Biochemist: A loop tyrosine, with binder side chains gathered around it, marks the site on our target, the YokE-like PH domain-containing protein.

The target sequence is: MPYSLQPEIQSSLAKIDFIQRYKALSEKFSHRENTLENYENEKVIAVFESLGYKARFMKKENFFIVGEVKNKDFYTFRFNISLKYGLVEFIWSARYNGEVRVGNSWDMFVKVLSNGSERLPAVCFHSYDELKEIMKIAFEMYEDFKRELIPIYS

The starting minibinder is: MSLELDVIFLAEDEEMSLRKVRASRRLPDGRREIVSLTVIVRGDDVEFVDVDADLAPDLSDEEVFEELKELIVELAEERGMDVLEFLNYLRE

In silico complex, binder last:
Amino acid sequence: MPYSLQPEIQSSLAKIDFIQRYKALSEKFSHRENTLENYENEKVIAVFESLGYKARFMKKENFFIVGEVKNKDFYTFRFNISLKYGLVEFIWSARYNGEVRVGNSWDMFVKVLSNGSERLPAVCFHSYDELKEIMKIAFEMYEDFKRELIPIYS
Amino acid sequence: MSLELDVIFLAEDEEMSLRKVRASRRLPDGRREIVSLTVIVRGDDVEFVDVDADLAPDLSDEEVFEELKELIVELAEERGMDVLEFLNYLRE
């Protein structure tokens, strides 16, 4: 693998049981027919906000920035989400003192942590209610991830 | 078959950006075939560093890496752009 994850990122992903949780999510939501490709950004944002997360669409980055947490001098966390084609691309990014510590999709985390031995089906959604189910689980994972990293980045 | 390209930013700092370039087409059965490359941009330098062909099961990662990279270069040349200019063009 041409990439490696920073040590604290690898440790935190292991501590929150990331691979098994993502695998369970992928197994439940991998039916690829009739995905909701024609979603409205405002309705997507409403889903994230109904779960307690502020969101905005970033046209230049081609994703939603969701649940941003900033401590001006220490860290920034973002959950970036692309929904193009009705597929949920999960992207976590974190900065510490202006440096990127992690910035990649969940499928890349699986690839690195498994040394290329695992591939998971894409997570798909077919309605805004299904997106809410998916994101409820994903946000629980995000909170656990942040909880592990914030003490390190403080 | 219409081929769609887009770019997703994964991360960036003062020295570099990580981006995912995706190529997508709709198959006759209605499913989407998607392949992607991860790209590191440092100043004017562009490095293609990884490939994902999970949603294109009839293609190997090696075939996708070389074919998509060559396609990006060809499309940039057709527009009179270098690769970085083209990747920024796709961003919009």

Structural biologist: All the structures and effects we discuss come from computation rather than experiment.

Biochemist: Binder Asp54, in strand 4, forms a salt bridge with target Arg119. How should Asp54Glu rank against the starting design?

Structural biologist: Level with it in predicted binding, so we keep the start. The longer side chain pairs with target Arg32 and rests against Arg119 and Pro121, probably just trading one salt bridge for another.

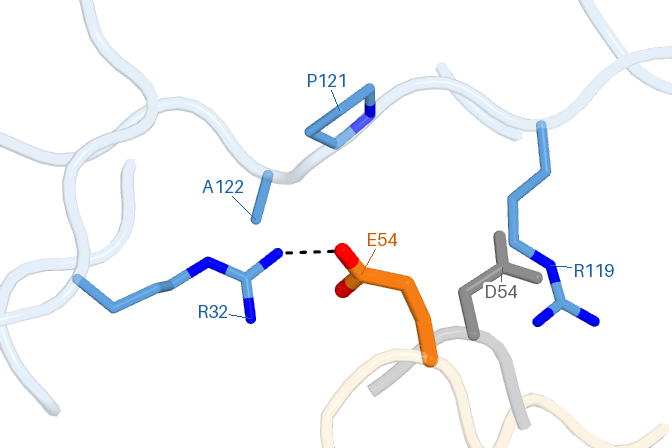
Asp54Glu is shown with the old side chain gray, the new one orange, and target Arg32, Arg119, Pro121 and Ala122 blue. Dashes in these pictures mark polar contacts in a single prediction; only those that persist from model to model count as bonds in the text.

Biochemist: Binder Asp13, in strand 1, lies against target Val100. Does Asp13Glu weaken or strengthen the association?

Structural biologist: It is predicted to do neither, and Asp13 stays. Glutamate keeps both the charge and the Val100 contact, which may be why the extra length matters little.

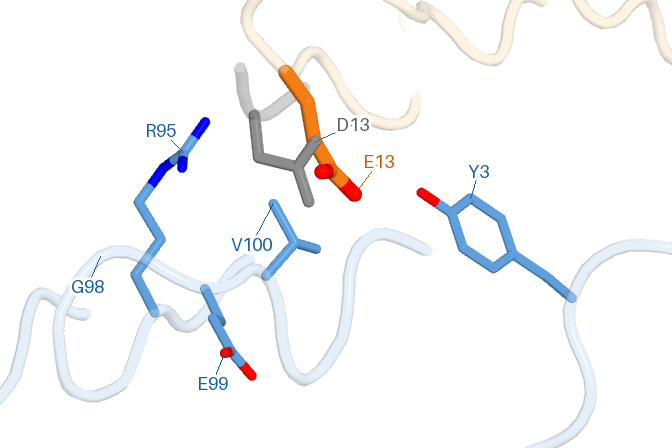
Asp13Glu is shown near target Arg95, Glu99 and Val100.

Biochemist: Binder Phe9, in strand 1, touches target Glu61, and binder Ile34, in strand 3, touches that loop tyrosine, Tyr85. Would Phe9Leu with Ile34Gln disrupt binding?

Structural biologist: No, modelled binding looks undisturbed, though the pair is not kept. Leucine still meets Glu61, while glutamine only grazes target Tyr85 and Leu87. Binder Glu4 now leans on Tyr85, perhaps compensating.

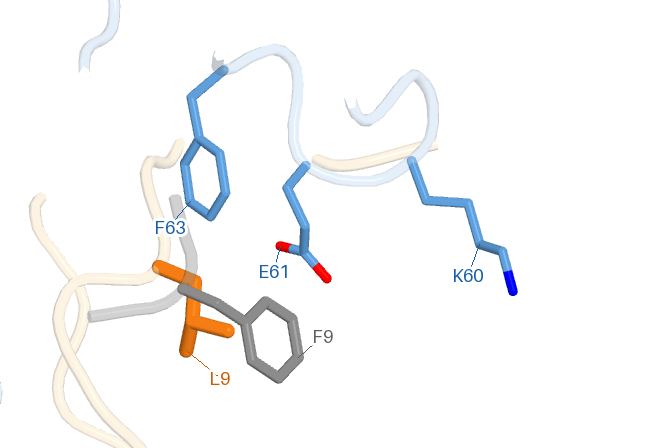
Phe9Leu is shown beside target Lys60, Glu61 and Phe63.

Biochemist: The binder's Arg32, in strand 3, makes a backbone hydrogen bond to the target's own Arg32, pairs with target Glu37 and touches Tyr85. True or false: Arg32Val makes a weaker binder.

Structural biologist: False, it is predicted to be far stronger and becomes the best design so far. Valine keeps the Tyr85 contact and gives up the salt bridge. Among other shifts, binder Glu4 bonds to target Lys84 and Tyr85, while binder Asp6 loses its hydrogen bond to Tyr85. Valine suits a strand, and removing a positive charge near target Arg32 may also help.

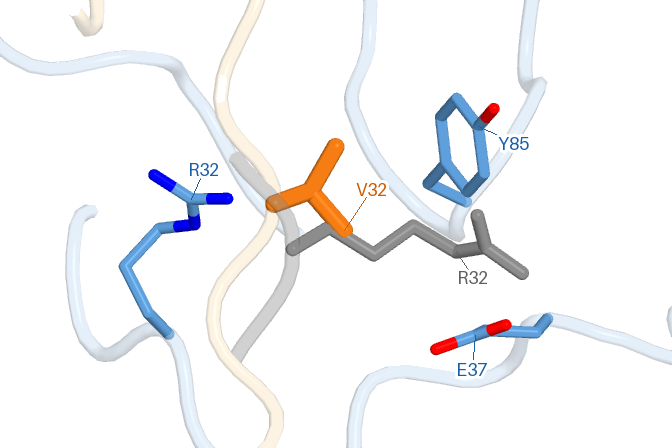
The binder's Arg32Val is shown with target Arg32, Glu37 and Tyr85.

Biochemist: Binder Val7, in strand 1, only brushes target Glu61. With Val32 in place, would Val7Leu be a step backward?

Structural biologist: No, the prediction is more like standing still, so Val7 remains. Leucine finds no lasting partner, suggesting that this side chain contributes little. Binder Val49 gains contact with target Pro2 and Tyr3, without evident benefit.

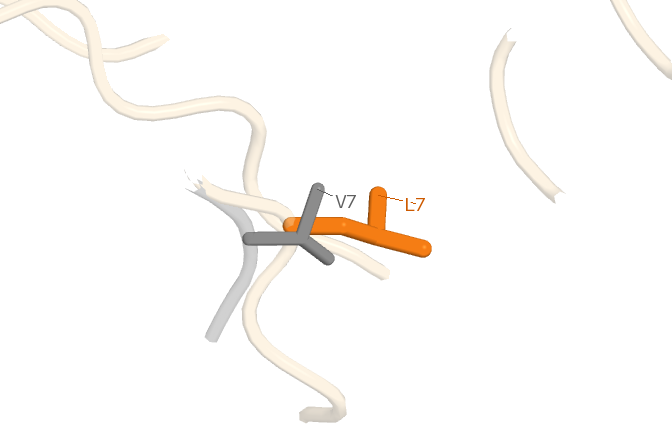
Val7Leu is shown with no target residue close enough to draw.

Biochemist: Binder Asp52, in strand 4, sits close to target Asp107. Would Asp52Thr be expected to raise or lower binding relative to the best design so far?

Structural biologist: Raise it, by a large predicted margin, so Thr52 is carried forward with Val32. Threonine hydrogen-bonds to Asp107 and nestles against it and target Met108 and Lys111. The likely reason is that a neutral hydrogen-bond donor replaces a repelling negative charge. Binder Asp54 also stops crowding Asp107.

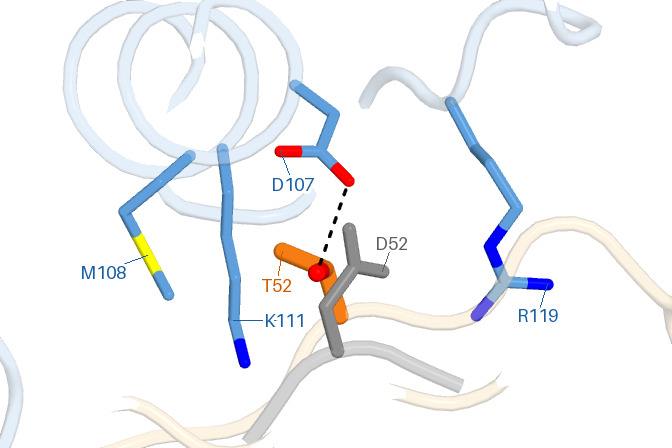
Asp52Thr is shown among target Asp107, Met108, Lys111 and Arg119.

Biochemist: Binder Val49, in strand 4, rests on target Tyr3. Where does Val49Leu rank against the best design so far?

Structural biologist: About level in the predictions, and it is set aside. Leucine touches target Met1 instead, apparently exchanging one nonpolar contact for another of similar worth.

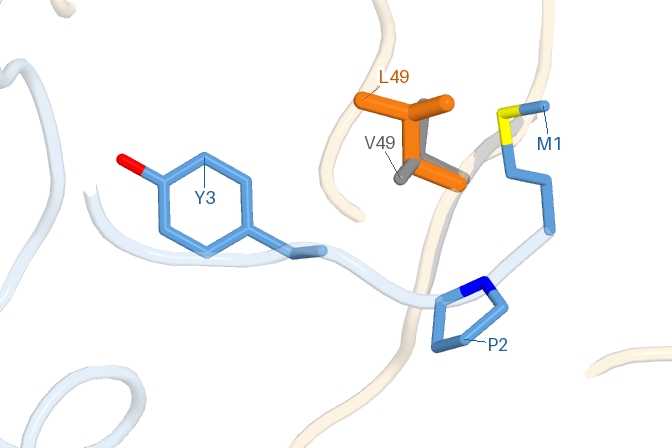
Val49Leu is shown beside target Met1, Pro2 and Tyr3.

Biochemist: Binder Leu10, in strand 1, lies against target Ile91 and Asn104, and binder Ile34 against target Tyr85. Does Leu10Asp with Ile34Phe weaken or strengthen the association?

Structural biologist: It weakens the modelled association, so both are dropped. Aspartate holds no stable contact, and phenylalanine shifts to target Leu87. Putting a charge where leucine covered nonpolar Ile91 is plausibly costly, but the effects of the two replacements cannot be separated.

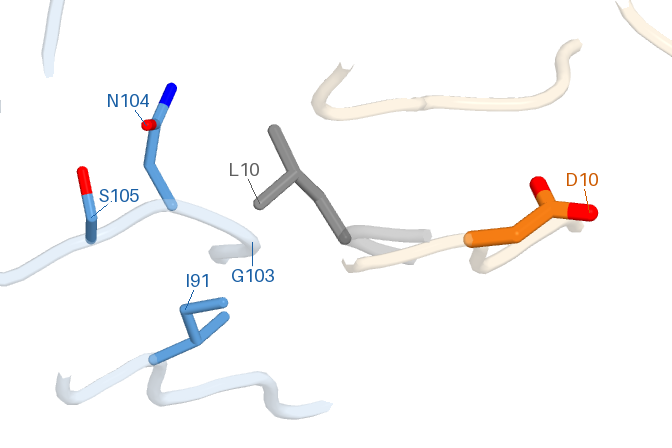
Leu10Asp is shown with target Ile91, Gly103, Asn104 and Ser105.

Biochemist: Binder Ile34 is back on target Tyr85, and binder Ala56, in a loop, skims target Arg119. Would Ile34Val with Ala56His disrupt binding?

Structural biologist: No, computed binding is much the same, and neither is adopted. Valine just reaches target Leu87, and histidine still only skims Arg119. Close packing on Tyr85 from position 34 therefore seems dispensable.

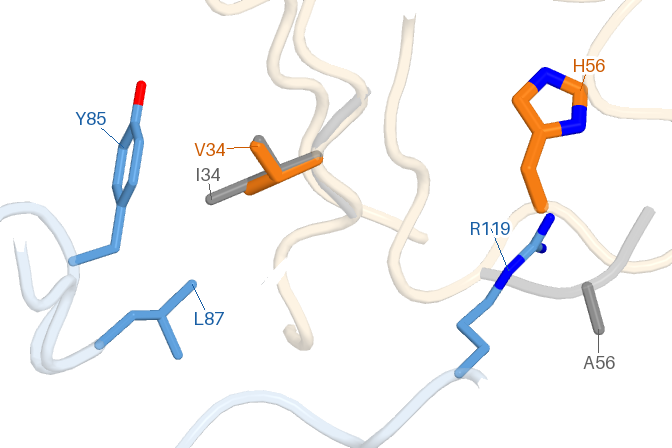
Ile34Val and Ala56His are shown with target Tyr85, Leu87 and Arg119.

Biochemist: Binder Ala11, in strand 1, touches target Val100, and the binder's terminal Glu92 pairs with target Lys60. True or false: Ala11Gln with Glu92Leu makes a weaker binder.

Structural biologist: True, far weaker by prediction, and the pair is discarded. Glutamine touches target Val100 and Gly103 and hydrogen-bonds to Asn104, but binder Leu10 loses Asn104, and Leu92 cannot form the salt bridge. Crowding in strand 1, the lost charge pair, or both could be responsible.

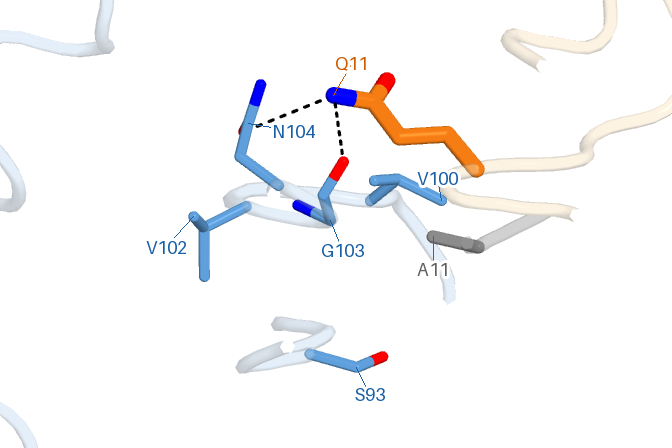
Ala11Gln is shown near target Val100, Gly103 and Asn104.

Biochemist: In strand 1, binder Glu4 bonds to target Lys84 and Tyr85, while binder Asp13 touches target Glu99 and Val100 and hydrogen-bonds to the latter's backbone. Would Glu4Met with Asp13Lys be a step backward?

Structural biologist: Yes, predicted binding worsens greatly, so both acids stay. Methionine merely rests on Tyr85. Lysine pairs with Glu99 and bonds to the backbone of target Gly98, but both it and binder Met16 leave Val100. The new bonds apparently fail to repay the losses, though neither replacement can be blamed alone.

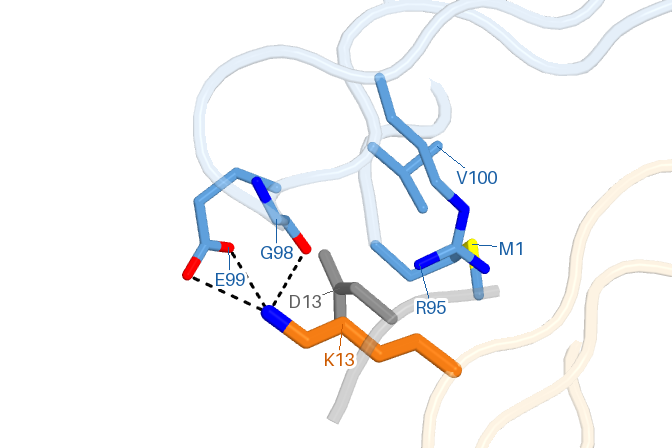
Asp13Lys is shown near target Gly98, Glu99 and Val100.

Biochemist: Binder Val64, in helix 1, has no persistent target contact. Should Val64Ile raise or lower binding?

Structural biologist: Neither, binding is expected to be unchanged, and Val64 stays. Isoleucine scarcely reaches target Arg119, probably too lightly to matter.

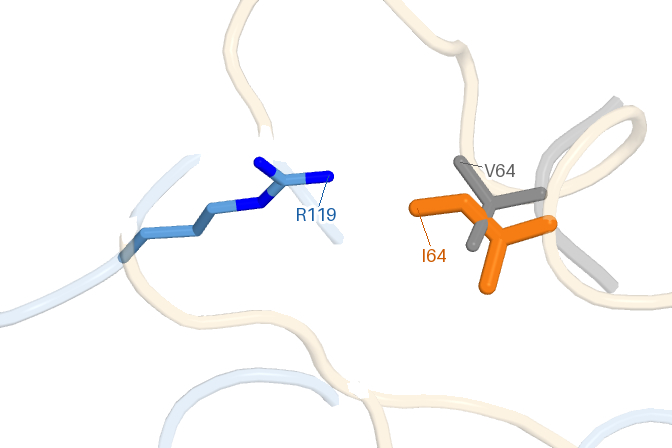
Val64Ile is shown with target Arg119.

Biochemist: Binder Asp6, in strand 1, pairs with target Lys84, and binder Leu55, in a loop, makes a backbone hydrogen bond to target Arg119. How should Asp6Glu with Leu55Pro rank against the best design so far?

Structural biologist: Above it in predicted binding, so both are carried forward. Glutamate keeps the salt bridge and also lies along Lys84. Proline has no regular contact, but binder Asp54 now bonds to the backbone of target Ala122, and binder Ala56 settles against Arg119. Longer reach, a stiffer loop, or both may explain the gain.

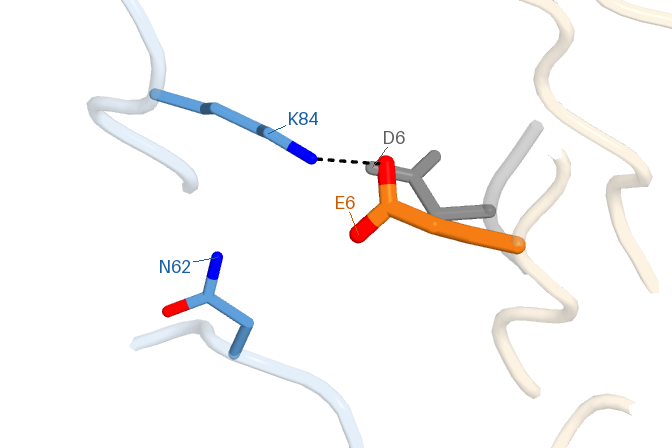
Asp6Glu is shown beside target Asn62 and Lys84.

Biochemist: Binder Asp50, in strand 4, touches target Pro2, Tyr3 and Met108, bonds to the Tyr3 backbone and pairs with Lys111. Does Asp50Gly weaken or strengthen the association?

Structural biologist: Neither, as modelled, and Asp50 is retained. Glycine hardly reaches Tyr3 and Met108, but binder Val49 gains a backbone-to-backbone hydrogen bond with Tyr3. That may compensate, although the contacts do not fully explain the tolerance.

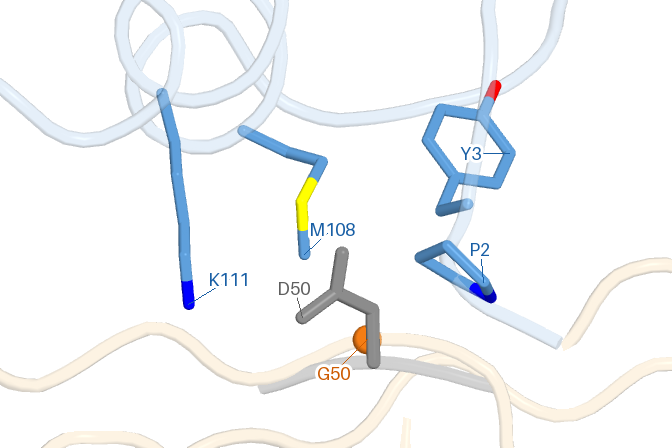
Asp50Gly is shown among target Pro2, Tyr3, Met108 and Lys111.

Biochemist: Binder Ile8, in strand 1, sits against target Phe63. Would Ile8Asn disrupt binding?

Structural biologist: No, predicted binding holds steady, and we keep Ile8. Asparagine hydrogen-bonds to the backbone and side chain of target Glu61, so polar bonds seem to offset the lost nonpolar contact.

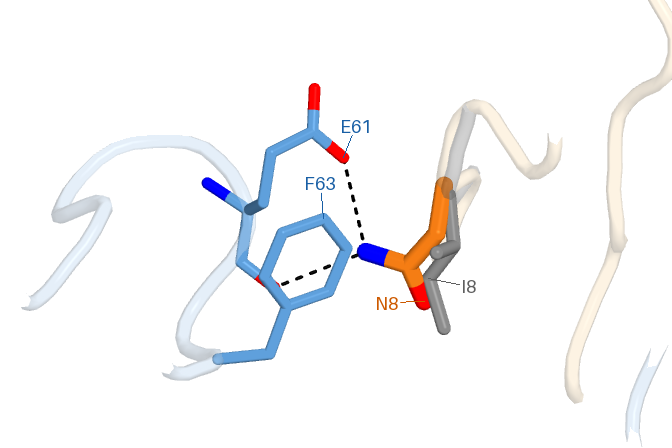
Ile8Asn is shown with target Glu61 and Phe63.

Biochemist: Binder Phe9 bonds through its backbone to target Glu61. Binder Arg91, in helix 2, pairs with Glu61 and lies near target Lys60. Would Phe9Tyr with Arg91His be a step backward?

Structural biologist: No, the design stands still in the predictions, and the pair is left out. Tyrosine grazes target Glu61, Phe63 and Asn80, while histidine touches Lys60 and hydrogen-bonds to Glu61. Less repulsion from Lys60 may balance the lost salt bridge.

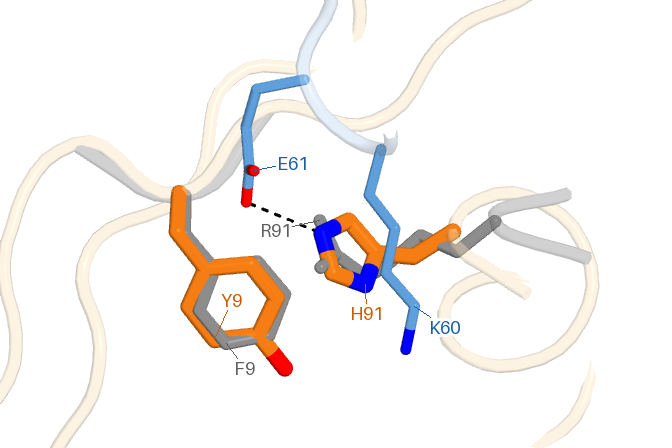
Arg91His and Phe9Tyr are shown with target Lys60 and Glu61.

Biochemist: Which design is best overall?

Structural biologist: The one with Asp6Glu, Arg32Val, Asp52Thr and Leu55Pro. It is predicted to bind far better than the start, and its interface is modelled with confidence.

Its sequence is: MSLELEVIFLAEDEEMSLRKVRASRRLPDGRVEIVSLTVIVRGDDVEFVDVTADPAPDLSDEEVFEELKELIVELAEERGMDVLEFLNYLRE

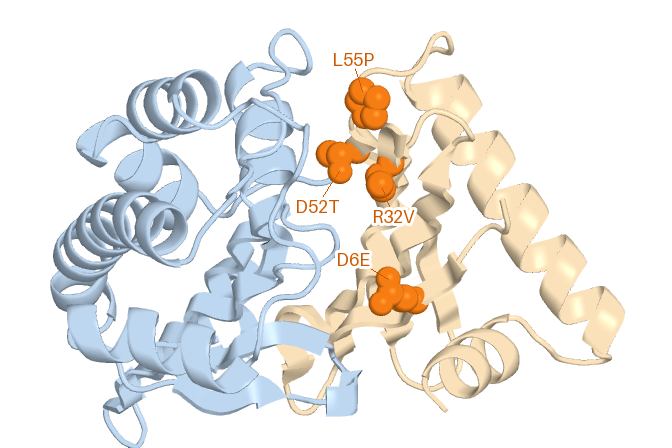
The final complex is shown with the target pale blue, the binder pale orange and the changed side chains as orange spheres.

Biochemist: What does this target want from a binder?

Structural biologist: The predictions most clearly favor compact, uncharged side chains at two binder positions: valine at 32 against target Tyr85, and threonine at 52 bonding to target Asp107. They also favor Glu6, facing target Lys84, together with Pro55 in the loop.

Paired replacements suggest, less firmly, keeping acids at binder positions 4, 13 and 92, nonpolar Leu10 on target Ile91, and small Ala11 by target Val100. Binder Lys20 and Arg22 pair with target Glu89, and binder Asp61 with target Lys111 and Arg119, though no design tests them. Binder positions 7, 8, 49, 50, 54 and 64 tolerate the replacements tried.

The predictions argue against a positive charge at binder position 32 or a negative one at 52, and possibly against charge at 10 or bulk at 11. They do not reward every salt bridge, so each charge is best judged by all its neighbors.